Q: The target is the SLAP domain-containing protein of Companilactobacillus keshanensis: MIRLQLAPNSDWKNDKKMVLDGVTYYRVSTNAWVKASDVYIYVYNKSKVRVNPDKNTRVIKPTGKLTDRALESSTDWKTDRYATINNEMYYRVSTEGFVKASEVHEYK

The starting nanobody, numbered sequentially along its chain, is: QVQLQESGGGLVQPGGSLRLSCAASGDTDDVMFMGWYRQSPGKQRELVATIFNPDSLNHVYSVKGRFTISRENAKNAWYLQMNSLKPEDTGVYYCHAASIDGGPSWGQGTQVTVSS

All structures and outcomes here are computed predictions, and none has been confirmed by experiment.

What happens to binding when the binder carries F52L and D55E?

A: Binding probably deteriorates. In CDR2, Phe52 rests against the target's Ile41, Tyr42, Val43 and Ala83, while the backbone of Asp55 hydrogen-bonds to target Lys17. The variant has no reliable pose. Leucine may cover this largely hydrophobic patch less well, but the two replacements cannot be separated.

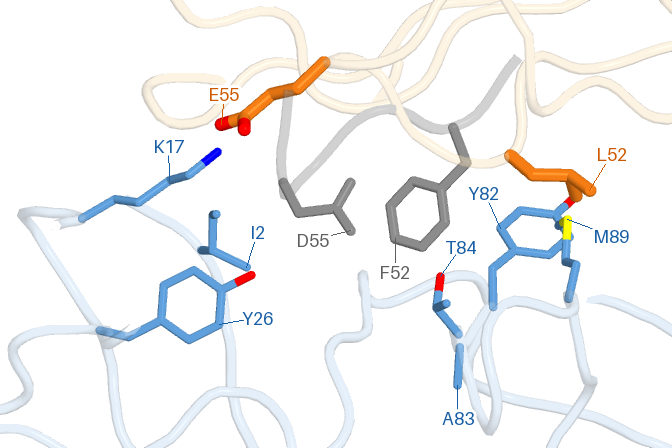
F52L and D55E overlaid on the earlier pose, with old side chains gray, new ones orange and target residues, including Lys17, Tyr82 and Ala83, blue. In every panel, a dashed line is a polar contact in that particular model; only those that persist from model to model count as bonds in the text.

Q: How would you categorise F33R with F52M?

A: Affinity-reducing, by prediction, with no dependable placement. Phe33 in CDR1 lies on the target's Val43 and Tyr82. Arginine brings a charge to that nonpolar surface while flexible methionine replaces the ring at 52, and either could be costly.

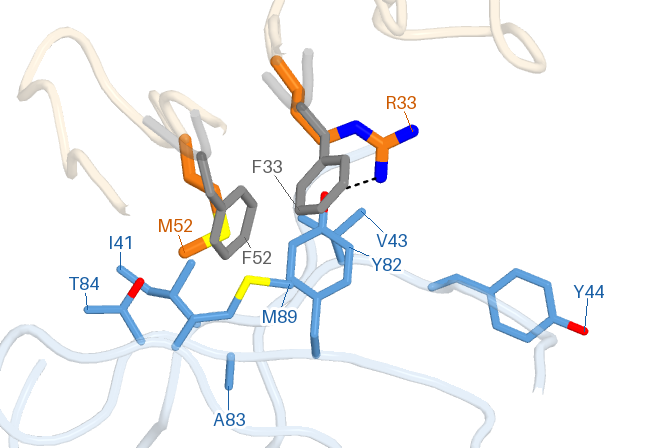
F33R and F52M near target Ile41, Val43 and Tyr82.

Q: Does a design with T50W and I100V outperform the baseline?

A: No, it is predicted to underperform, and its pose is uncertain. Thr50 in CDR2 has no steady contact, whereas Ile100 in CDR3 touches target Met1 and Ile2 and bonds to Arg3 through its backbone. Tryptophan may be too bulky, or valine too short.

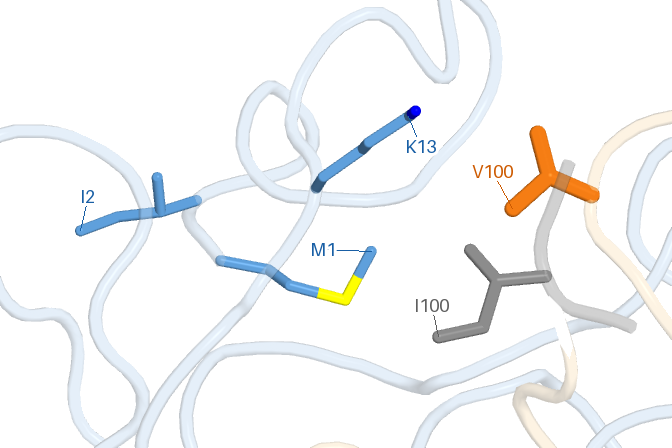
I100V beside target Met1, Ile2 and Lys13.

Q: Suppose F33N, P54M and I100Y were introduced. What would happen?

A: Binding would probably weaken. Three hydrophobic contacts change together, including that of CDR2's Pro54 with target Ile2 and Ile41. No trustworthy pose emerges, though polar asparagine and the loss of proline's rigidity are plausible liabilities.

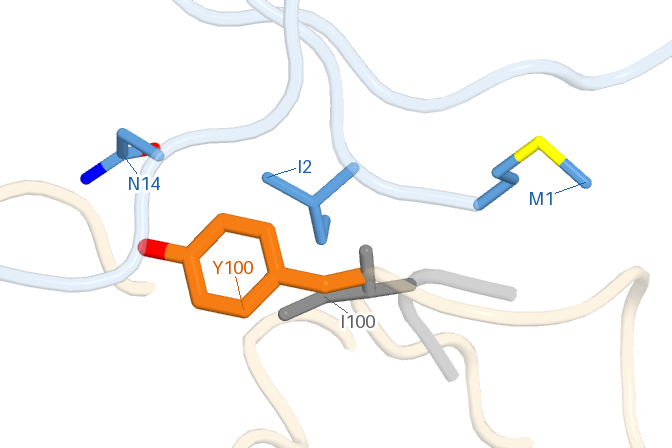
I100Y beside target Met1, Ile2 and Asn14.

Q: What happens with F52W, P54A and D101E?

A: Binding probably deteriorates, and the binder is not placed with confidence. Asp101 in CDR3 only grazes target Arg3 and Lys13, so suspicion falls more on the larger ring at 52 or the reduced packing surface at 54.

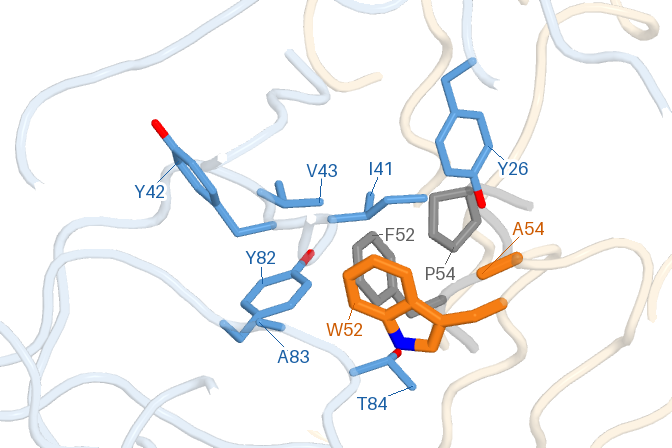
F52W and P54A near target Ile41, Tyr42, Val43 and Tyr82.

Q: Where do F33L and H59Q fall in their effect on affinity?

A: They are predicted to reduce it. Leucine keeps position 33 hydrophobic, and His59 in CDR2 merely brushes target Thr84 and Asn87. The variant lacks a credible pose, and the old contacts do not say why.

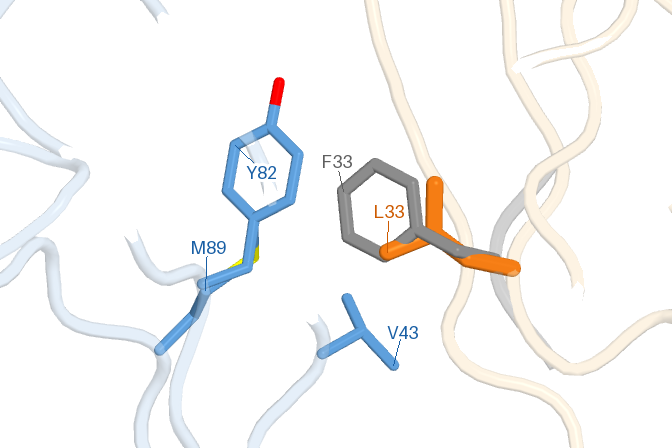
F33L overlaid on the earlier pose, near target Val43, Tyr82 and Met89.

Q: Does the F52L and D101F variant bind better than the baseline?

A: No, it is expected to bind worse, with no settled pose. Leucine at 52 has now appeared in two weaker designs, suggesting that the ring matters. However, this one also removes a negative charge near target Arg3 and Lys13.

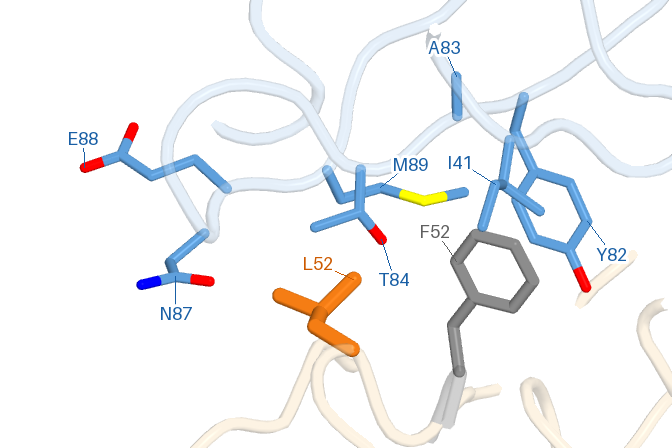
F52L near target Ile41, Tyr82, Ala83 and Met89.

Q: Suppose the binder carried M32Y and S56M. How would it fare?

A: Binding would likely improve. Met32 in CDR1 has no stable contact, but Tyr32 packs against target Met1 and Ile2 and hydrogen-bonds to the Met1 backbone. In CDR2, Ser56 skims target Lys17 and Met56 finds no steady partner. Tyrosine, offering both a ring and a hydroxyl, is the likelier contributor. Both replacements enter the baseline.

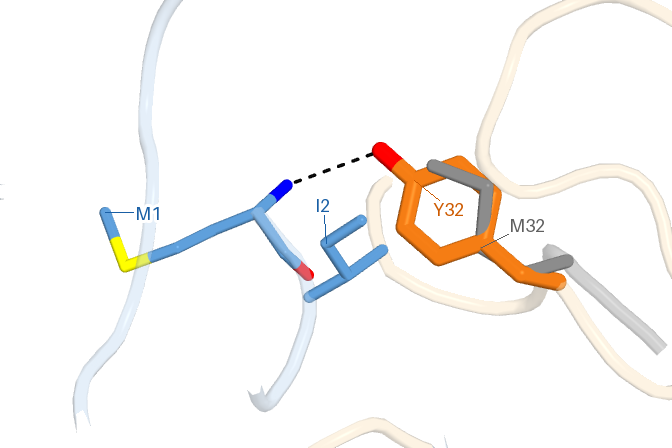
M32Y beside target Met1 and Ile2.

Q: What do I100Y and D101E do to binding?

A: Binding probably deteriorates sharply. In this baseline, Ile100 nestles against target Met1, Ile2, Arg3 and Lys13, and Asp101 forms salt bridges with the last two. The variant cannot be placed reliably. Tyrosine may crowd the site, or glutamate's extra length may misalign the charge pairs.

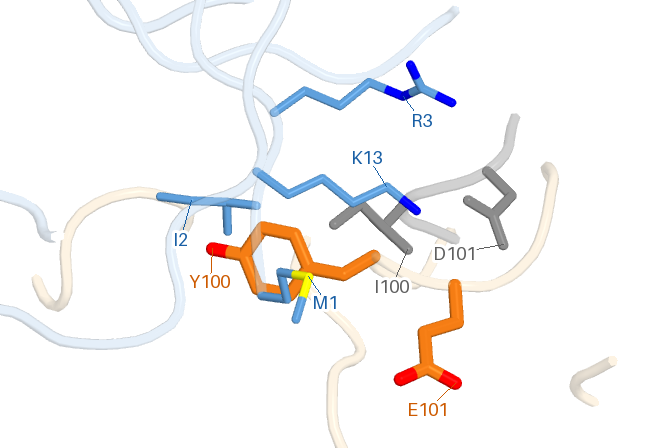
I100Y and D101E overlaid on the earlier pose, beside target Met1, Ile2, Arg3 and Lys13.

Q: Which category fits Y32H, P54N and G102P?

A: Affinity-reducing, in the prediction, with an unresolved pose. Histidine lacks the reach of Tyr32 toward target Met1, and asparagine is a polar substitute for Pro54 against target Ile2 and Ile41. Proline may also constrain CDR3, where Gly102 lightly touches target Tyr44.

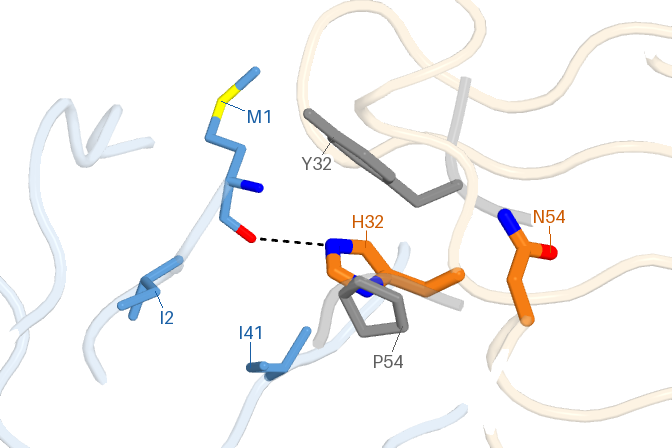
Y32H and P54N near target Met1, Ile2 and Ile41.

Q: Does a design with F33V, A98K and G102S beat the baseline?

A: Yes, it is predicted to, and all three are kept. Val33 holds on to target Val43 but gives up Tyr82. In CDR3, Ala98 hardly reaches the target, whereas Lys98 hydrogen-bonds to the backbone of its Tyr44; Ser102 has no lasting contact.

The pose shifts. Binder Tyr32 and Pro54 gain target Val43, and Thr50 gains Met89. Tyr32 loses its bond to target Met1, and Phe52 leaves Tyr42 and Ala83. The compact valine and the lysine's new bond may favor this arrangement, though neither is tested alone.

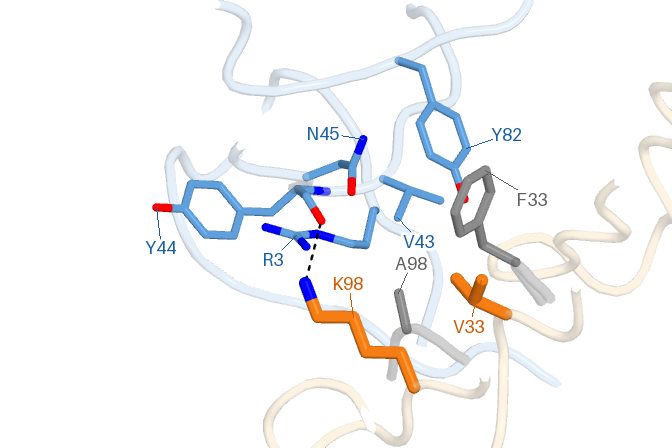
F33V and A98K near target Val43, Tyr44 and Tyr82.

Q: Suppose T28I and T50L were added. What then?

A: Binding would likely improve. Thr50 touches only target Met89, while Leu50 reaches Tyr82 as well, plausibly a better hydrophobic match. Position 28 in CDR1 makes no consistent contact before or after, and binder Pro54 lets go of target Ile2. This design becomes the baseline.

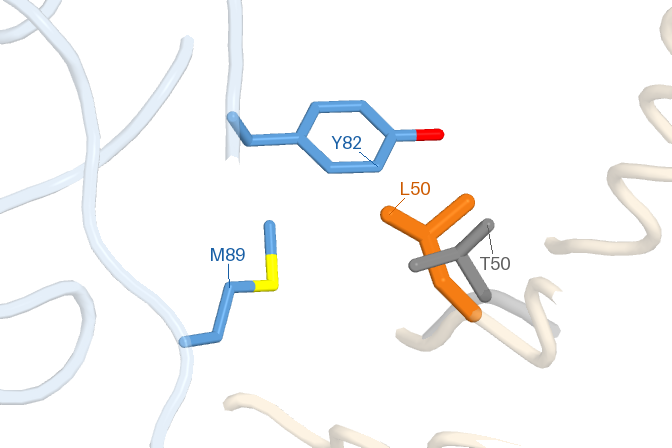
T50L against target Tyr82 and Met89.

Q: What happens when the binder carries Y32H and H59F?

A: Binding probably deteriorates greatly, leaving no convincing pose. By now Tyr32 hydrogen-bonds to target Asp11 and packs against Val43, and His59 hydrogen-bonds to target Thr84. Histidine may fall short of Asp11, and a phenylalanine side chain cannot make the bond to Thr84.

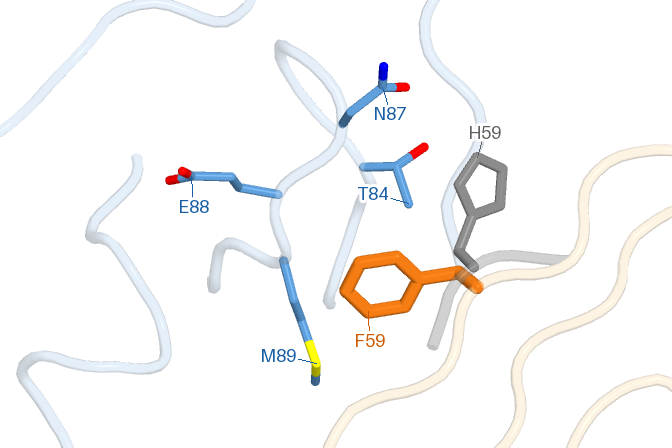
H59F near target Thr84, Asn87, Glu88 and Met89.

Q: How would you classify H59Y with I100T?

A: As affinity-reducing, by prediction. Tyr59 keeps neither the bond nor the packing with target Thr84, and the smaller, polar Thr100 loses Ile100's contact with target Lys13. The binder shifts: Met56 and Asn58 reach the target's Asn87 to Met89 stretch, while Pro54 leaves Ile41 and Val43, and Asp55 leaves Tyr26. The new contacts apparently do not compensate.

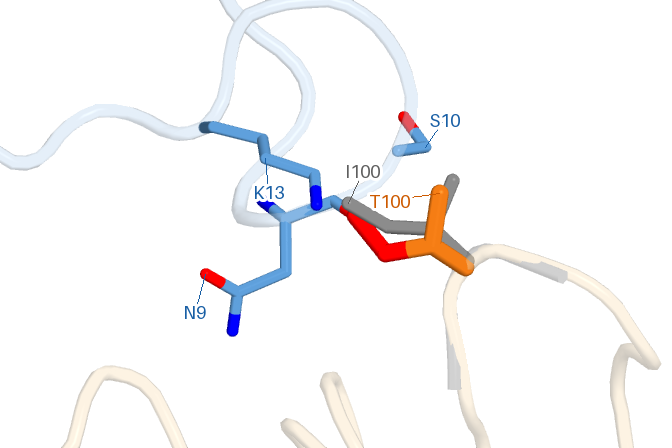
I100T near target Asn9, Ser10 and Lys13.

Q: Does the D30Y and F52D variant outperform the baseline?

A: No, it is predicted to fall far behind, with no dependable pose. Asp30 in CDR1 scarcely touches target Lys13, but Phe52 now sits among target Val43, Tyr82 and Met89. Putting a small, charged aspartate into that greasy patch is the likelier cause.

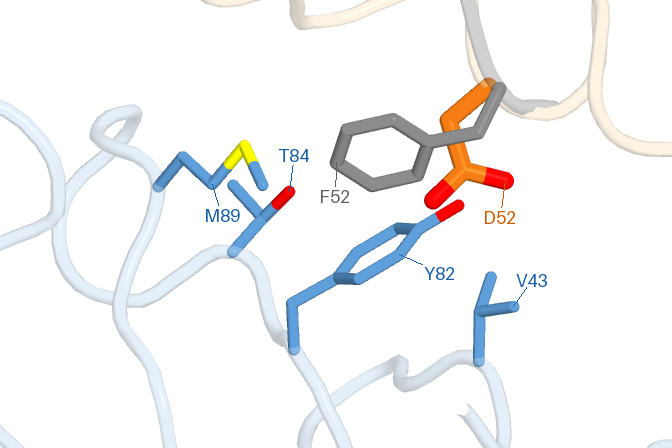
F52D overlaid on the earlier pose, near target Val43, Tyr82 and Met89.

Q: Suppose Y32P and L50F were introduced. What would binding do?

A: It would probably weaken a great deal, and the pose becomes unreliable. Proline cannot supply Tyr32's bond to target Asp11 and may bend CDR1. Phenylalanine may be too large where Leu50 fits against target Tyr82 and Met89.

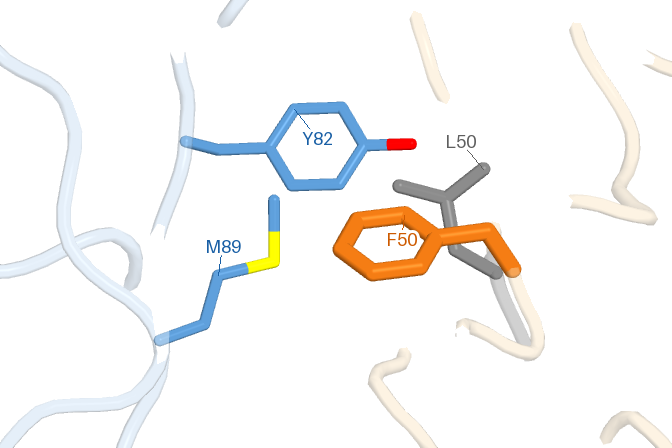
L50F overlaid on the earlier pose, beside target Tyr82 and Met89.

Q: What happens with Y32H and D55N?

A: Binding probably deteriorates markedly. His32 loses the bond to target Asp11 and only skims Met1 and Val43. Asp55 lies against target Tyr26 and Ile41; Asn55 keeps Tyr26 and bonds to Asn14 but drops Ile41. Despite some new contacts elsewhere, binder Phe52 loses target Met89, Pro54 loses Val43 and His59 loses its Thr84 bond. All three designs with His32 fare worse, which points toward the missing tyrosine without isolating it.

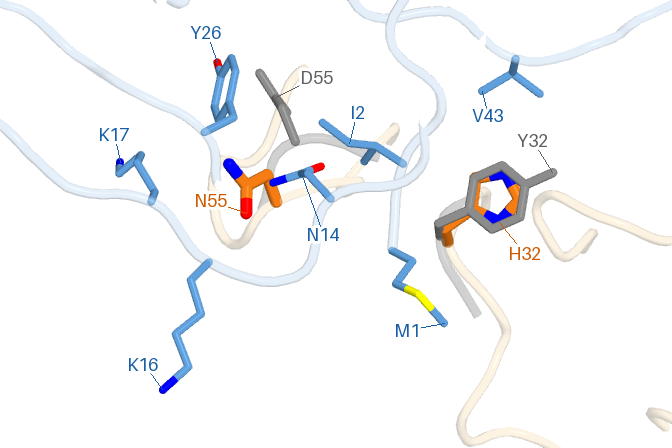
Y32H and D55N near target Met1, Asn14, Tyr26 and Val43.

Q: How would you categorise D55L with K98R?

A: Strongly affinity-reducing, in the prediction. Leu55 retains target Tyr26 and Ile41 and adds Trp12 and Lys16. Arg98 preserves the bond to the target's Tyr44 backbone, but both it and Pro54 lose Val43, while the binder gains contacts with target Leu6 and Pro8. These changes do not readily explain so large a drop. Weaker cover of Val43, or losing a negative charge near target Lys16 and Lys17, may contribute.

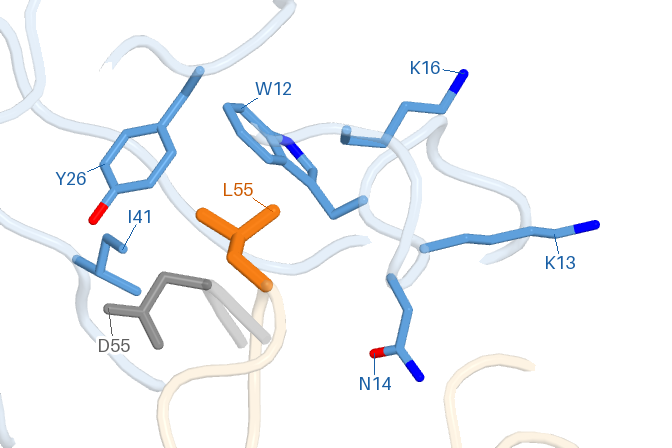
D55L among target Trp12, Lys16, Tyr26 and Ile41.

Q: Which design is best overall?

A: The one carrying T28I, M32Y, F33V, T50L, S56M, A98K and G102S. It is predicted to bind far better than the start, with moderate confidence in its interface.

Its sequence is: QVQLQESGGGLVQPGGSLRLSCAASGDIDDVYVMGWYRQSPGKQRELVALIFNPDMLNHVYSVKGRFTISRENAKNAWYLQMNSLKPEDTGVYYCHAKSIDSGPSWGQGTQVTVSS

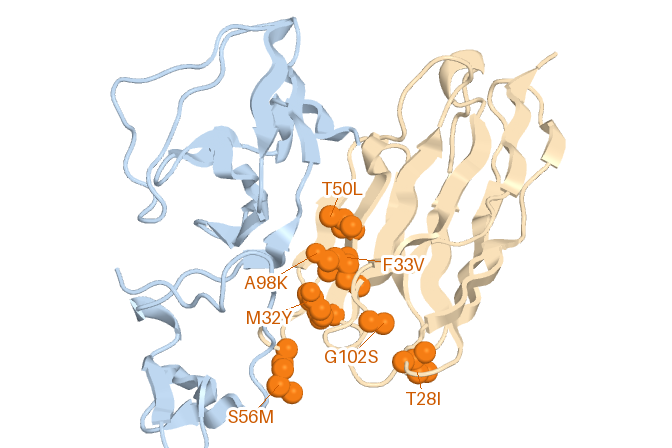
The final complex, with the target pale blue, the binder pale orange and side chains that differ from the start as orange spheres.

Q: What does this target want from a binder?

A: The predictions favor hydrophobic cover of the target's Ile41, Val43, Tyr82 and Met89, supplied by compact Val33, medium-sized Leu50, aromatic Phe52 and rigid Pro54. Around that patch they favor side chains able to reach a hydrogen-bond partner: Tyr32 to target Asp11, His59 to Thr84 and Lys98 to the Tyr44 backbone. Binder Asp55 rests against target Tyr26, and Ile100 against Lys13.

The framework also carries part of the modelled interface, though no replacement tests it. Its Arg45 and Leu47 pair backbone to backbone with target Lys108 and Glu106, Tyr37 bonds to Glu106, and Tyr61 bonds to the backbone of target Ala101 and Ser102.

The predictions disfavor designs that replace Tyr32, Phe52, Pro54, Asp55, His59 or Ile100, or that put an aromatic ring at 50. Because replacements always come in groups, these are tendencies rather than isolated effects. Extra contacts do not ensure better predicted binding, particularly when the hold on target Val43 loosens.